# Mutating an antibody Fv against HapK

The target is the REDY-like protein HapK from Pseudomonadota: MSAKTIIVFFNLKSTTDESQYLQWAKESDLPTVNTLSSVSSFEVFKGISIFGQDKPSPWDYFEVIHIDSADAFLNDIQTDEMQKIVEQFQSFAEDAHFIVTENILTA

The starting Fv, numbered sequentially along its heavy (H:) and light (L:) chains: VH: EVQLVESGGGLVQPKGSLKLSCAASGFNFLFVAMNWVRQAPGKGLEWVARIILGLEGIVTYYADSVKDRFTISRDDSQSMLYLQMNNLKTEDTAMYYCVRGLFSYWGQGTSVTVSS VL: DIQMTQSPASLSASVGETVTITCRASGNIKNKLAWFQQKQGKSPQLLVYNANKLADGVPSRFSGSGSGTQYSLKINSLQPEDFGSYYCQHHLDAPFTFGGGTKLEIK

Predicted starting complex, target first:
């Protein structure tokens, strides 16, 4: 019923070619997920650094997925097309964490 | 390769109980919905139940015709789907199919006959 | 709950003909519609999902169309293996109701 935001952070596997991941994300992941009726937006962020420190980000990439409802999103990802996307993501990524959040304070 | 193998069907008397099983292999259960669909002899398809690991825990859904009598459950460690059927009626007589996700993969079915 | 009305209940056609089967939903299902083929004594097989997306391995002579409450499955140039029963189903939300079926028989 209520809108959620899924925050994902992960590293690429040592065997993953970053350019292949980025091409797949641009050509497959982003277009497919952003066309889901339950998804209002889906964006991918590259980790750069820890603010205020001379250190790289502890995670290679972050995803932010805004969904209209949990039930609708879970149903949308049950297609063979989306299951292939999930499998392909898992082939590129390791140590992925999917954090389900809810916006409880809005400015 | 996705495989779904149902078992546990058989002949049972009205008001009896039966537990169906479905062994799943060839895919990752993460966020995958599992369903039971049935087909009475010579009749059409009827969706029975769905179970999914939702964003805030396990969520189950039932057709009105089976609500409060049937219980869908899963054992993710063994990749098993179950349907506990209680207080069975003659109208529950059907082939029962284990079905993955958005109904893209179907098992072969297991036959349930409820008869005196 | 959304009810699915499928027509015709039976249909006779010859190899090489084109046929259309229709399905009406009692409410807007937002293109969340699937079509299945079931051959005698076999499990159903998914043909189409999301109204117009062909499942993997399904011949291109099958196509789905429609929106809102009205949907159709078209089978171009019927082949001997296309005879059997066809069902529509909405996959918007539970309960995931099926249409009554269409038996497609050789003329």
């Amino acid at each position: 019923m209520s809108a959620k935001t899924i925050i994902v952070f992960f590293n690429l596997k040592s065997t993953t070619d970053e350019s292949q991941y980025l091409q797949w994300a641009k050509e497959s992941d982003l277009p497919t997920v952003n066309t889901l009726s339950s998804v209002s937006s889906f964006e991918v962020f590259k980790g750069i650094s820890i603010f205020g420190q001379d250190k790289p980000s502890p995670w290679d990439y972050f995803e932010v997925i805004h969904i209209d409802s949990a039930d609708a999103f879970l149903n949308d990802i049950q297609t063979d097309e989306m299951q292939k996307i999930v499998e392909q993501f898992q082939s590129f990524a390791e140590d992925a964490h999917f954090i389900v959040t809810e916006n409880i304070l809005t400015a | 390769e996705v495989q779904l193998v149902e078992s546990g069907g058989g002949l049972v008397q009205p008001k009896g109980s039966l537990k169906l099983s479905c062994a799943a292999s060839g895919f990752n259960f993460l966020f995958v919905a599992m369903n039971w669909v049935r087909q009475a002899p010579g009749k059409g398809l009827e969706w029975v139940a769905r179970i999914i690991l939702g964003l805030e825990g396990i969520v189950t859904y039932y057709a009105d015709s089976v609500k409060d009598r049937f219980t869908i459950s899963r054992d993710d460690s063994q990749s098993m789907l179950y349907l506990q059927m209680n207080n069975l009626k003659t109208e529950d007589t059907a082939m029962y199919y284990c079905v993955r996700g958005l109904f893209s993969y179907w098992g072969q079915g297991t036959s349930v006959t409820v008869s005196s | 709950d959304i009810q699915m009305t499928q027509s015709p209940a039976s249909l006779s056609a010859s190899v090489g003909e084109t046929v259309t089967i229709t399905c009406r939903a009692s409410g807007n299902i937002k293109n969340k519609l699937a079509w299945f083929q079931q051959k005698q004594g076999k499990s159903p097989q998914l043909l189409v999902y999301n109204a117009n997306k062909l499942a993997d391995g399904v011949p291109s002579r099958f196509s789905g169309s429609g929106s809102g409450t009205q949907y159709s499955l078209k089978i171009n140039s019927l082949q001997p293996e296309d005879f059997g029963s066809y069902y529509c189903q909405h996959h918007l939300d539970a309960p995931f109701t099926f249409g009554g079926g269409t038996k497609l028989e050789i003329k």

All structures and outcomes here are model predictions, not experimental measurements.

## Step 1: H:A33Q + H:L53F

H:A33, in CDR-H1, packs against the target's Q78 and hydrogen-bonds to it through its backbone (target residues carry no prefix). H:L53, in CDR-H2, only grazes L74. How would H:A33Q + H:L53F change the binder's engagement with the target?

It greatly weakens predicted engagement, and no reliable pose emerges. Either larger side chain could be crowding the interface. The starting design remains the incumbent, the best so far and the base for the next step.

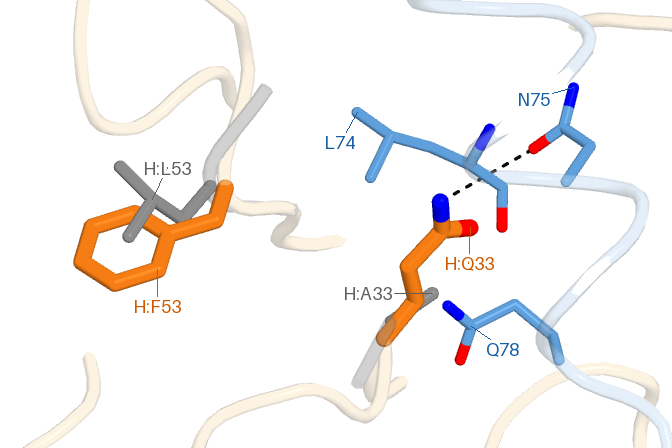
H:A33Q + H:L53F near L74, N75 and Q78, with old side chains gray, new ones orange and target residues blue. Here and below, any dashes link polar atoms that lie close in one sampled model; a bond that most other predictions lack is treated as absent in the text.

## Step 2: H:R100N + L:F96L

H:R100, in CDR-H3, forms a salt bridge with D80, while L:F96, in CDR-L3, has no lasting target contact. How does H:R100N + L:F96L change affinity?

It probably lowers it a great deal, leaving the predicted placement uncertain. Neutral asparagine cannot replace the salt bridge, a plausible cause, though L:F96 may also support the loops. Both mutations are dropped.

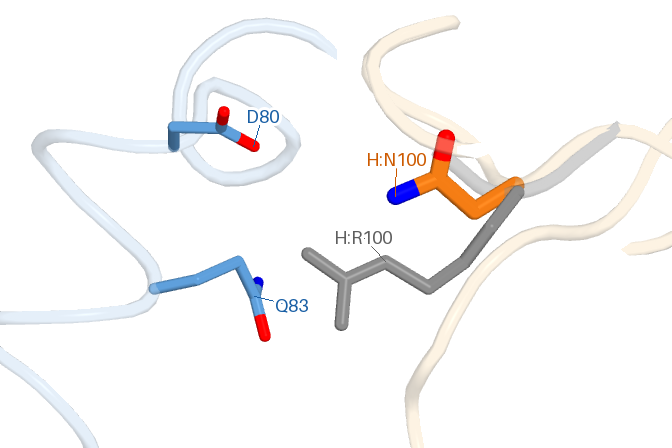
H:R100N laid onto the earlier pose, beside D80 and Q83.

## Step 3: H:L102Y

H:L102, in CDR-H3, packs on Q78 and T79 and shares a backbone-to-backbone hydrogen bond with Q78. Does H:L102Y leave affinity intact?

No, predicted affinity drops, and the complex cannot be modelled with confidence. The ring may be hard to accommodate in this version of the interface. Leucine stays.

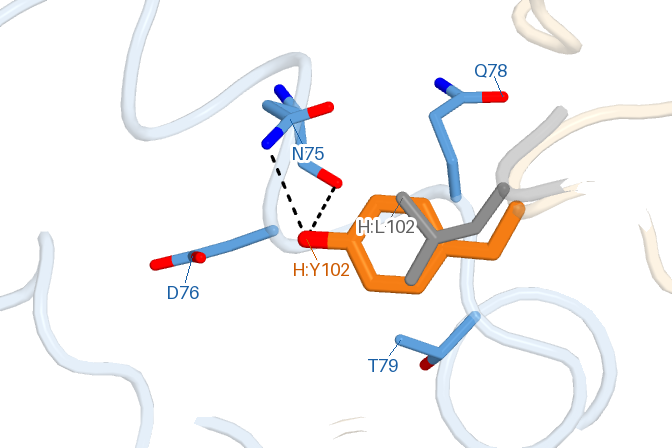
H:L102Y with N75, D76, Q78 and T79.

## Step 4: H:G101F

H:G101, also in CDR-H3, just brushes Q78. Would H:G101F tighten or loosen the grip on the target?

The prediction is a much looser grip, with no dependable pose. Glycine takes little room and allows unusual backbone angles, and the loop may need either property. The mutation is discarded.

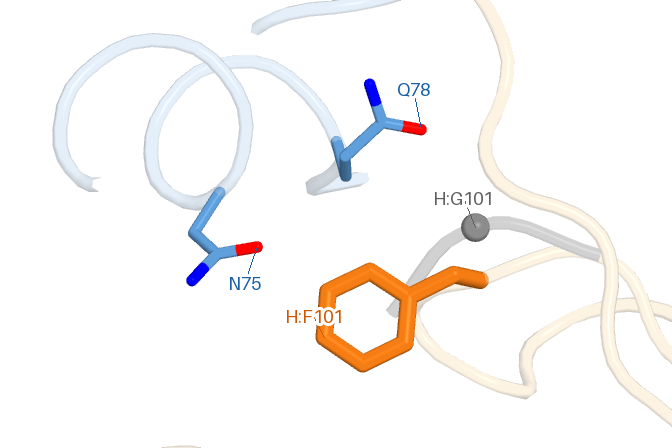
H:G101F with N75 and Q78.

## Step 5: H:L55F

H:L55, in CDR-H2, rests on a hydrophobic patch formed by A70, L74 and V100. Does H:L55F leave binding unchanged?

No, predicted binding goes up, and this variant becomes the incumbent. Phenylalanine keeps those contacts and also reaches K4 and I67, so it probably covers the patch more fully. The gain comes despite losing the salt bridge from H:E56 to K4 and the hydrogen bond from H:Y61 to D71. An unfavorable approach of L:D56 to D80 also disappears.

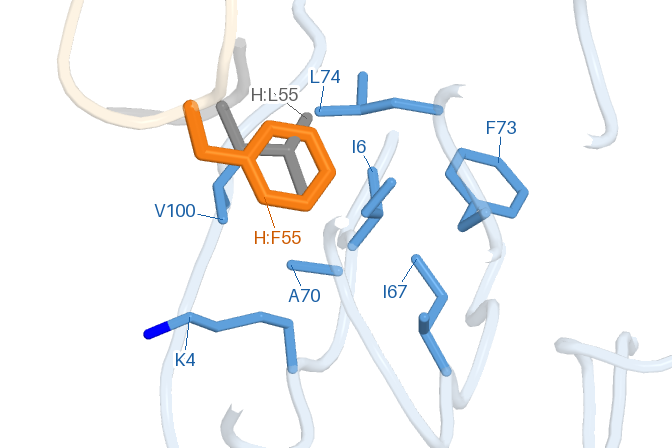
H:L55F among K4, I6, I67, A70, F73, L74 and V100.

## Step 6: H:F31K

H:F31, in CDR-H1, hydrogen-bonds to Q78 through its backbone. Does the H:F31K variant gain or lose affinity relative to the incumbent?

It loses a great deal of predicted affinity and finds no convincing pose. Lysine could make the same backbone bond, so the contacts don't explain the loss. The incumbent stands.

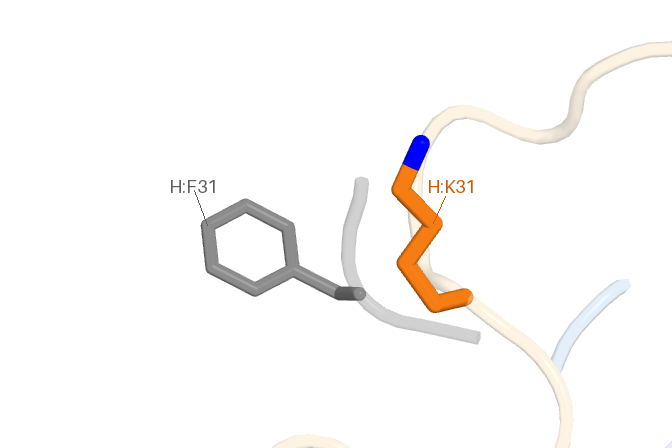
H:F31K, with no target residue close enough to be drawn.

## Step 7: L:D56G + L:L92R

L:D56, in CDR-L2, forms a salt bridge with K84, and L:L92, in CDR-L3, lightly touches N75. How would L:D56G + L:L92R change engagement?

Predicted engagement is about the same. Glycine gives up the salt bridge, arginine still only skims N75, and H:F55 picks up I6. The bridge seems dispensable, unless the changes offset each other. Neither mutation is kept.

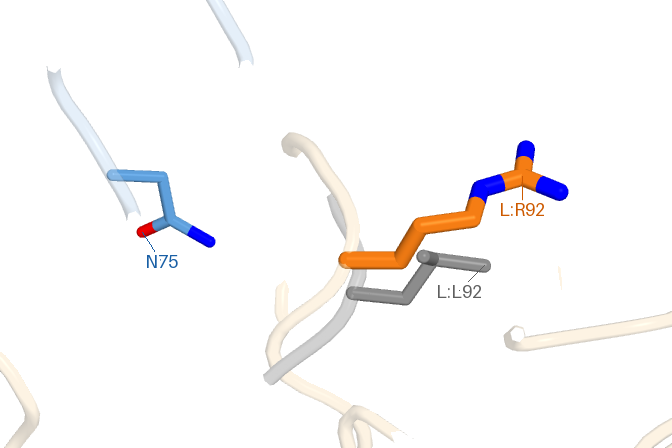
L:L92R beside N75.

## Step 8: H:F31K + H:V32M

H:F31 has its backbone bond to Q78, and its neighbor H:V32 makes only glancing contact with Q78 and Q83. How does H:F31K + H:V32M change affinity?

It probably raises it, and the pair joins the incumbent. The modelled pose shifts: H:M32 lies across T79, D80 and Q83, and H:K31 packs on Q83. H:A33 now bonds to the backbone of Q78, H:L53 gains a backbone bond to that residue, and H:I52 packs on N75. H:L102 gives up its bond to Q78, and H:F55 leaves K4.

Because H:F31K alone does so poorly, methionine makes the difference here, probably by reaching surface that valine cannot. Whether it needs the lysine is untested.

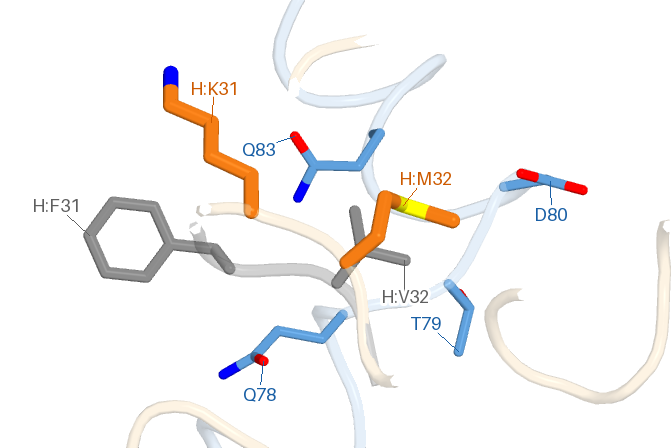
H:F31K + H:V32M with Q78, T79, D80 and Q83, the old binder laid onto the new pose.

## Step 9: H:G54H + H:L102N

H:G54, in CDR-H2, sits at the edge of contact with D71 and L74, and H:L102 packs on T79. Does H:G54H + H:L102N leave affinity intact?

No, predicted affinity falls. Histidine hydrogen-bonds to D71 and packs on D71 and L74, while asparagine still meets T79. However, H:F55 loses a backbone bond to D71, and L:Y49 loses its hold on E81. The new contacts may cost more than they return, though neither mutation can be singled out. Both are dropped.

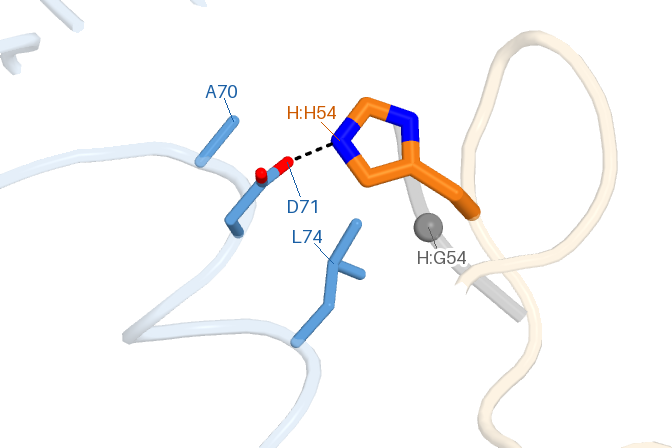
H:G54H with A70, D71 and L74.

## Step 10: H:M32N + L:L92T

H:M32 covers T79, D80 and Q83, whereas L:L92 barely reaches S37. Would H:M32N + L:L92T tighten or loosen the grip?

It is predicted to loosen it sharply. Threonine gains a backbone bond to N75, but asparagine only grazes Q78 and Q83. The pose moves, undoing the packing of H:K31 on Q83 and H:I52 on N75. Losing methionine's reach is the likelier cause, although it is not isolated. The incumbent holds.

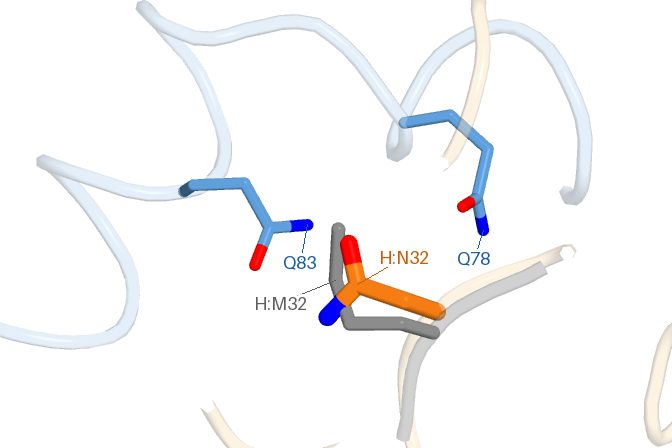
H:M32N with Q78 and Q83, the old binder laid onto the new pose.

## Step 11: L:Y49N

L:Y49, a framework residue, packs on E81 and hydrogen-bonds to it. Does L:Y49N leave binding unchanged?

No, predicted binding goes down. Asparagine seems too short for E81 and merely brushes T79. As the pose shifts, H:M32 comes off T79 and D80 and H:K31 off Q83, suggesting that the tyrosine helps position the heavy chain too. It stays.

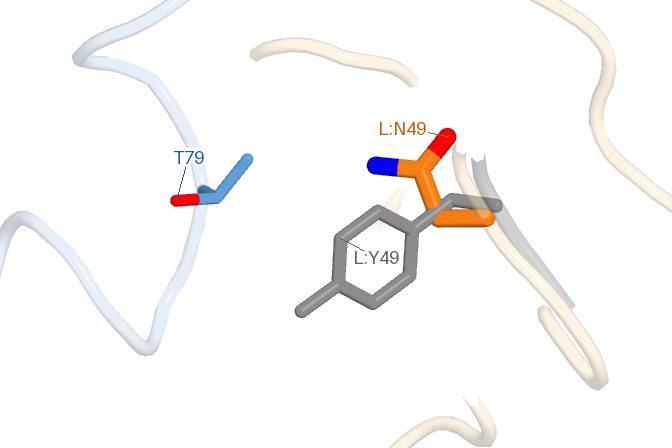
L:Y49N beside T79, the old binder laid onto the new pose.

## Step 12: H:L102W + H:S104D

In CDR-H3, H:L102 packs on T79 and H:S104 hydrogen-bonds to D80. Does H:L102W + H:S104D gain or lose affinity against the incumbent?

It loses heavily in the prediction, and no trustworthy pose is found. Tryptophan may be too bulky, and aspartate brings a negative charge toward D80. Neither is carried forward.

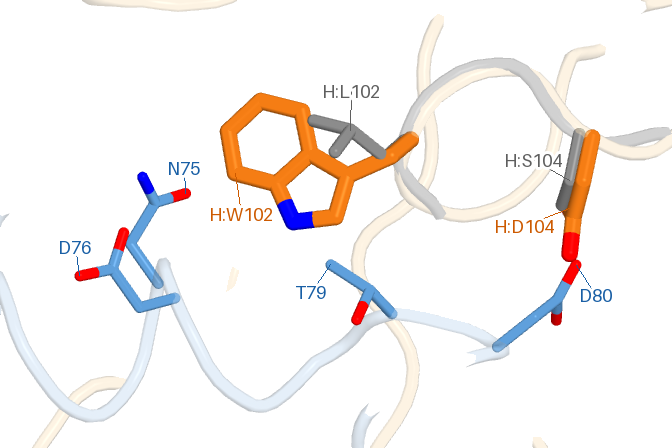
H:L102W + H:S104D laid onto the earlier pose, with N75, D76, T79 and D80.

## Step 13: H:S104D

The serine's hydroxyl is well suited to its hydrogen bond with D80. How would H:S104D alone change engagement?

It weakens predicted engagement, so serine stays. The aspartate bonds to Q83 instead, and the pose shifts, taking H:M32 off T79 and D80. Repulsion between the two carboxylates is a likely reason. The loss is smaller than in step 12, which suggests that tryptophan adds its own penalty there.

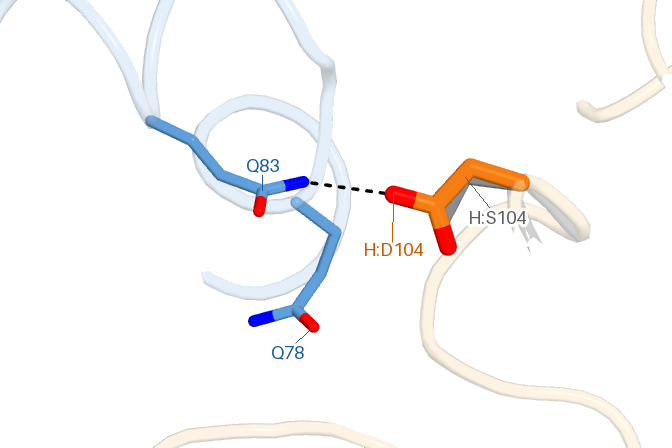
H:S104D with Q78 and Q83, the old binder laid onto the new pose.

## Step 14: L:K32S

L:K32, in CDR-L1, hydrogen-bonds to the backbone of T35. How does L:K32S change affinity?

It probably lowers it. Serine makes no persistent contact, and the modelled pose again moves at the expense of H:K31 and H:M32 packing. Lysine's length apparently lets it secure this edge of the site, and it is retained.

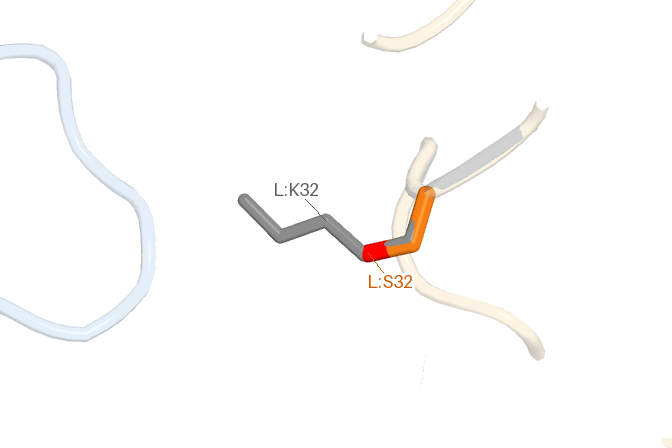
L:K32S, the old binder laid onto the new pose, with no target residue close enough to be drawn.

## Step 15: H:I52V

H:I52, in CDR-H2, packs against N75. Does H:I52V, which removes a single carbon, leave affinity intact?

No, predicted affinity drops. Valine loses N75 and hardly touches Q78. In the shifted pose H:F55 gains K4 and F73, but H:M32 leaves T79 and D80. Isoleucine probably fills this space more exactly, and it stays.

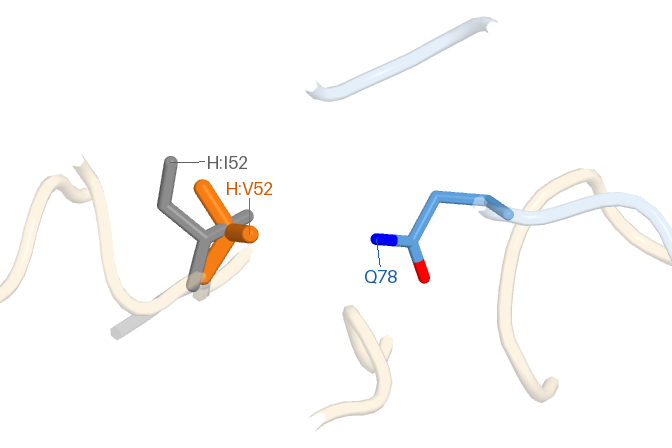
H:I52V beside Q78, the old binder laid onto the new pose.

## Step 16: H:L53N

H:L53 hydrogen-bonds to Q78 through its backbone. Would H:L53N tighten or loosen the grip?

It is predicted to tighten it, making this the new incumbent. Asparagine keeps the same backbone bond and adds nothing, so the contacts don't explain the gain. A small polar side chain may simply suit the loop better.

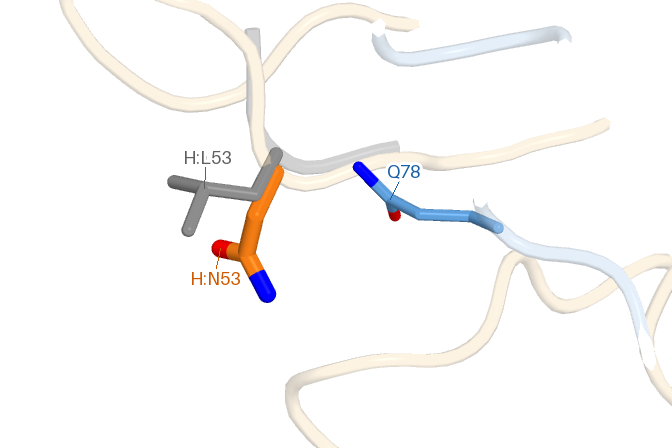
H:L53N beside Q78.

## Step 17: H:L102Y

H:L102 packs on T79, now in a binder carrying several mutations absent in step 3. Does H:L102Y leave binding unchanged?

Yes, predicted binding is about the same, so leucine stays. Tyrosine keeps T79 and hydrogen-bonds to D76, and H:Y61 engages N75, but a salt bridge from L:K53 to E81 is lost. These changes may cancel. The contrast with step 3 suggests that tolerance for this ring depends on the rest of the interface.

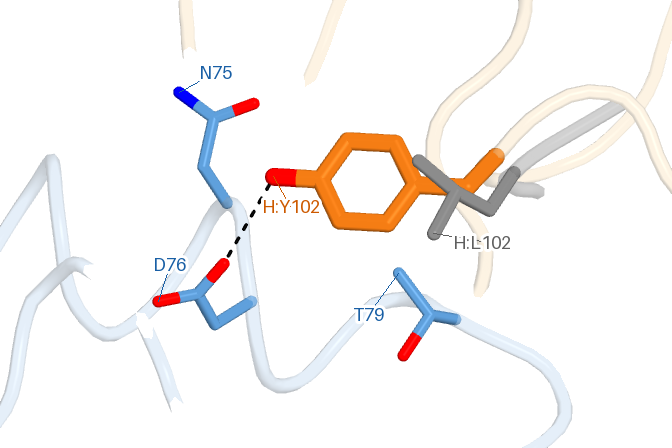
H:L102Y with N75, D76 and T79.

## Step 18: H:I52M

H:I52 still packs on N75. Does the H:I52M variant gain or lose affinity relative to the incumbent?

It loses a large amount of predicted affinity and is discarded. Methionine packs on L74 instead, and the pose shifts: H:M32 leaves T79 and D80, and H:A33 loses its bond to the Q78 backbone. With valine also faring worse, this position appears to need isoleucine's particular length and branching.

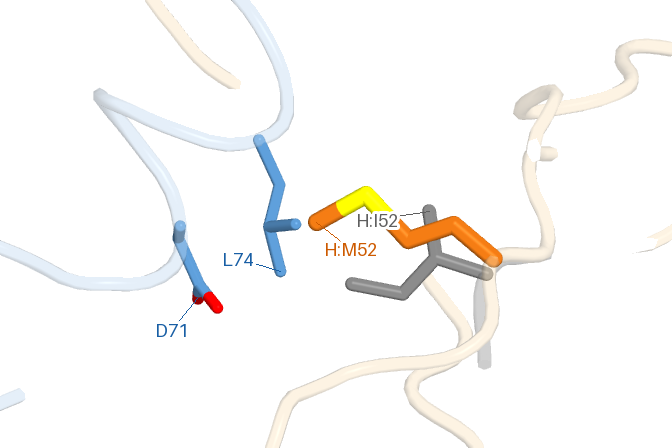
H:I52M with D71 and L74, the old binder laid onto the new pose.

## The resulting design

The best design comes from step 16 and carries H:F31K + H:V32M + H:L53N + H:L55F. It has a confidently modelled interface and is predicted to bind far better than the start.

Its sequence: VH: EVQLVESGGGLVQPKGSLKLSCAASGFNFLKMAMNWVRQAPGKGLEWVARIINGFEGIVTYYADSVKDRFTISRDDSQSMLYLQMNNLKTEDTAMYYCVRGLFSYWGQGTSVTVSS VL: DIQMTQSPASLSASVGETVTITCRASGNIKNKLAWFQQKQGKSPQLLVYNANKLADGVPSRFSGSGSGTQYSLKINSLQPEDFGSYYCQHHLDAPFTFGGGTKLEIK

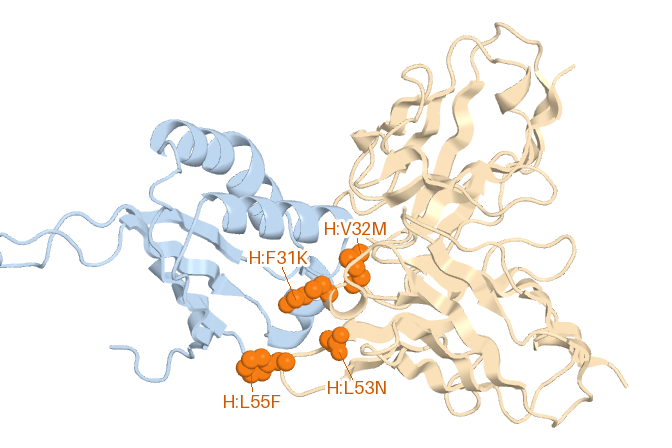
The whole final complex, with HapK pale blue, the binder pale orange and side chains that differ from the start as orange spheres.

## What HapK wants from a binder

The predictions favor a binder centered on the target's stretch from N75 to Q83. Backbone hydrogen bonds from H:A33 and H:N53 hold Q78, while the long, flexible H:M32 covers Q78 through D80 and Q83, with H:K31 alongside. D80 is best met by a positive charge and a neutral hydrogen-bond donor, here H:R100 and H:S104.

Around that center, they favor an aromatic ring at H:55 for A70 and V100, isoleucine at H:52 against N75, and a small polar residue at H:53. Leucine at H:102 suffices for T79. H:R50 also bonds to N75, though it is never varied. The light chain needs reach: tyrosine at L:49 for E81, joined by the L:K53 salt bridge, and lysine at L:32 for the T35 backbone.

The predictions argue against an acid facing D80, bulk at H:101, lysine at H:31 without its methionine neighbor, and shortening the light-chain anchors. Above all, they disfavor changes that pull H:M32 off T79 and D80, even when new contacts appear elsewhere.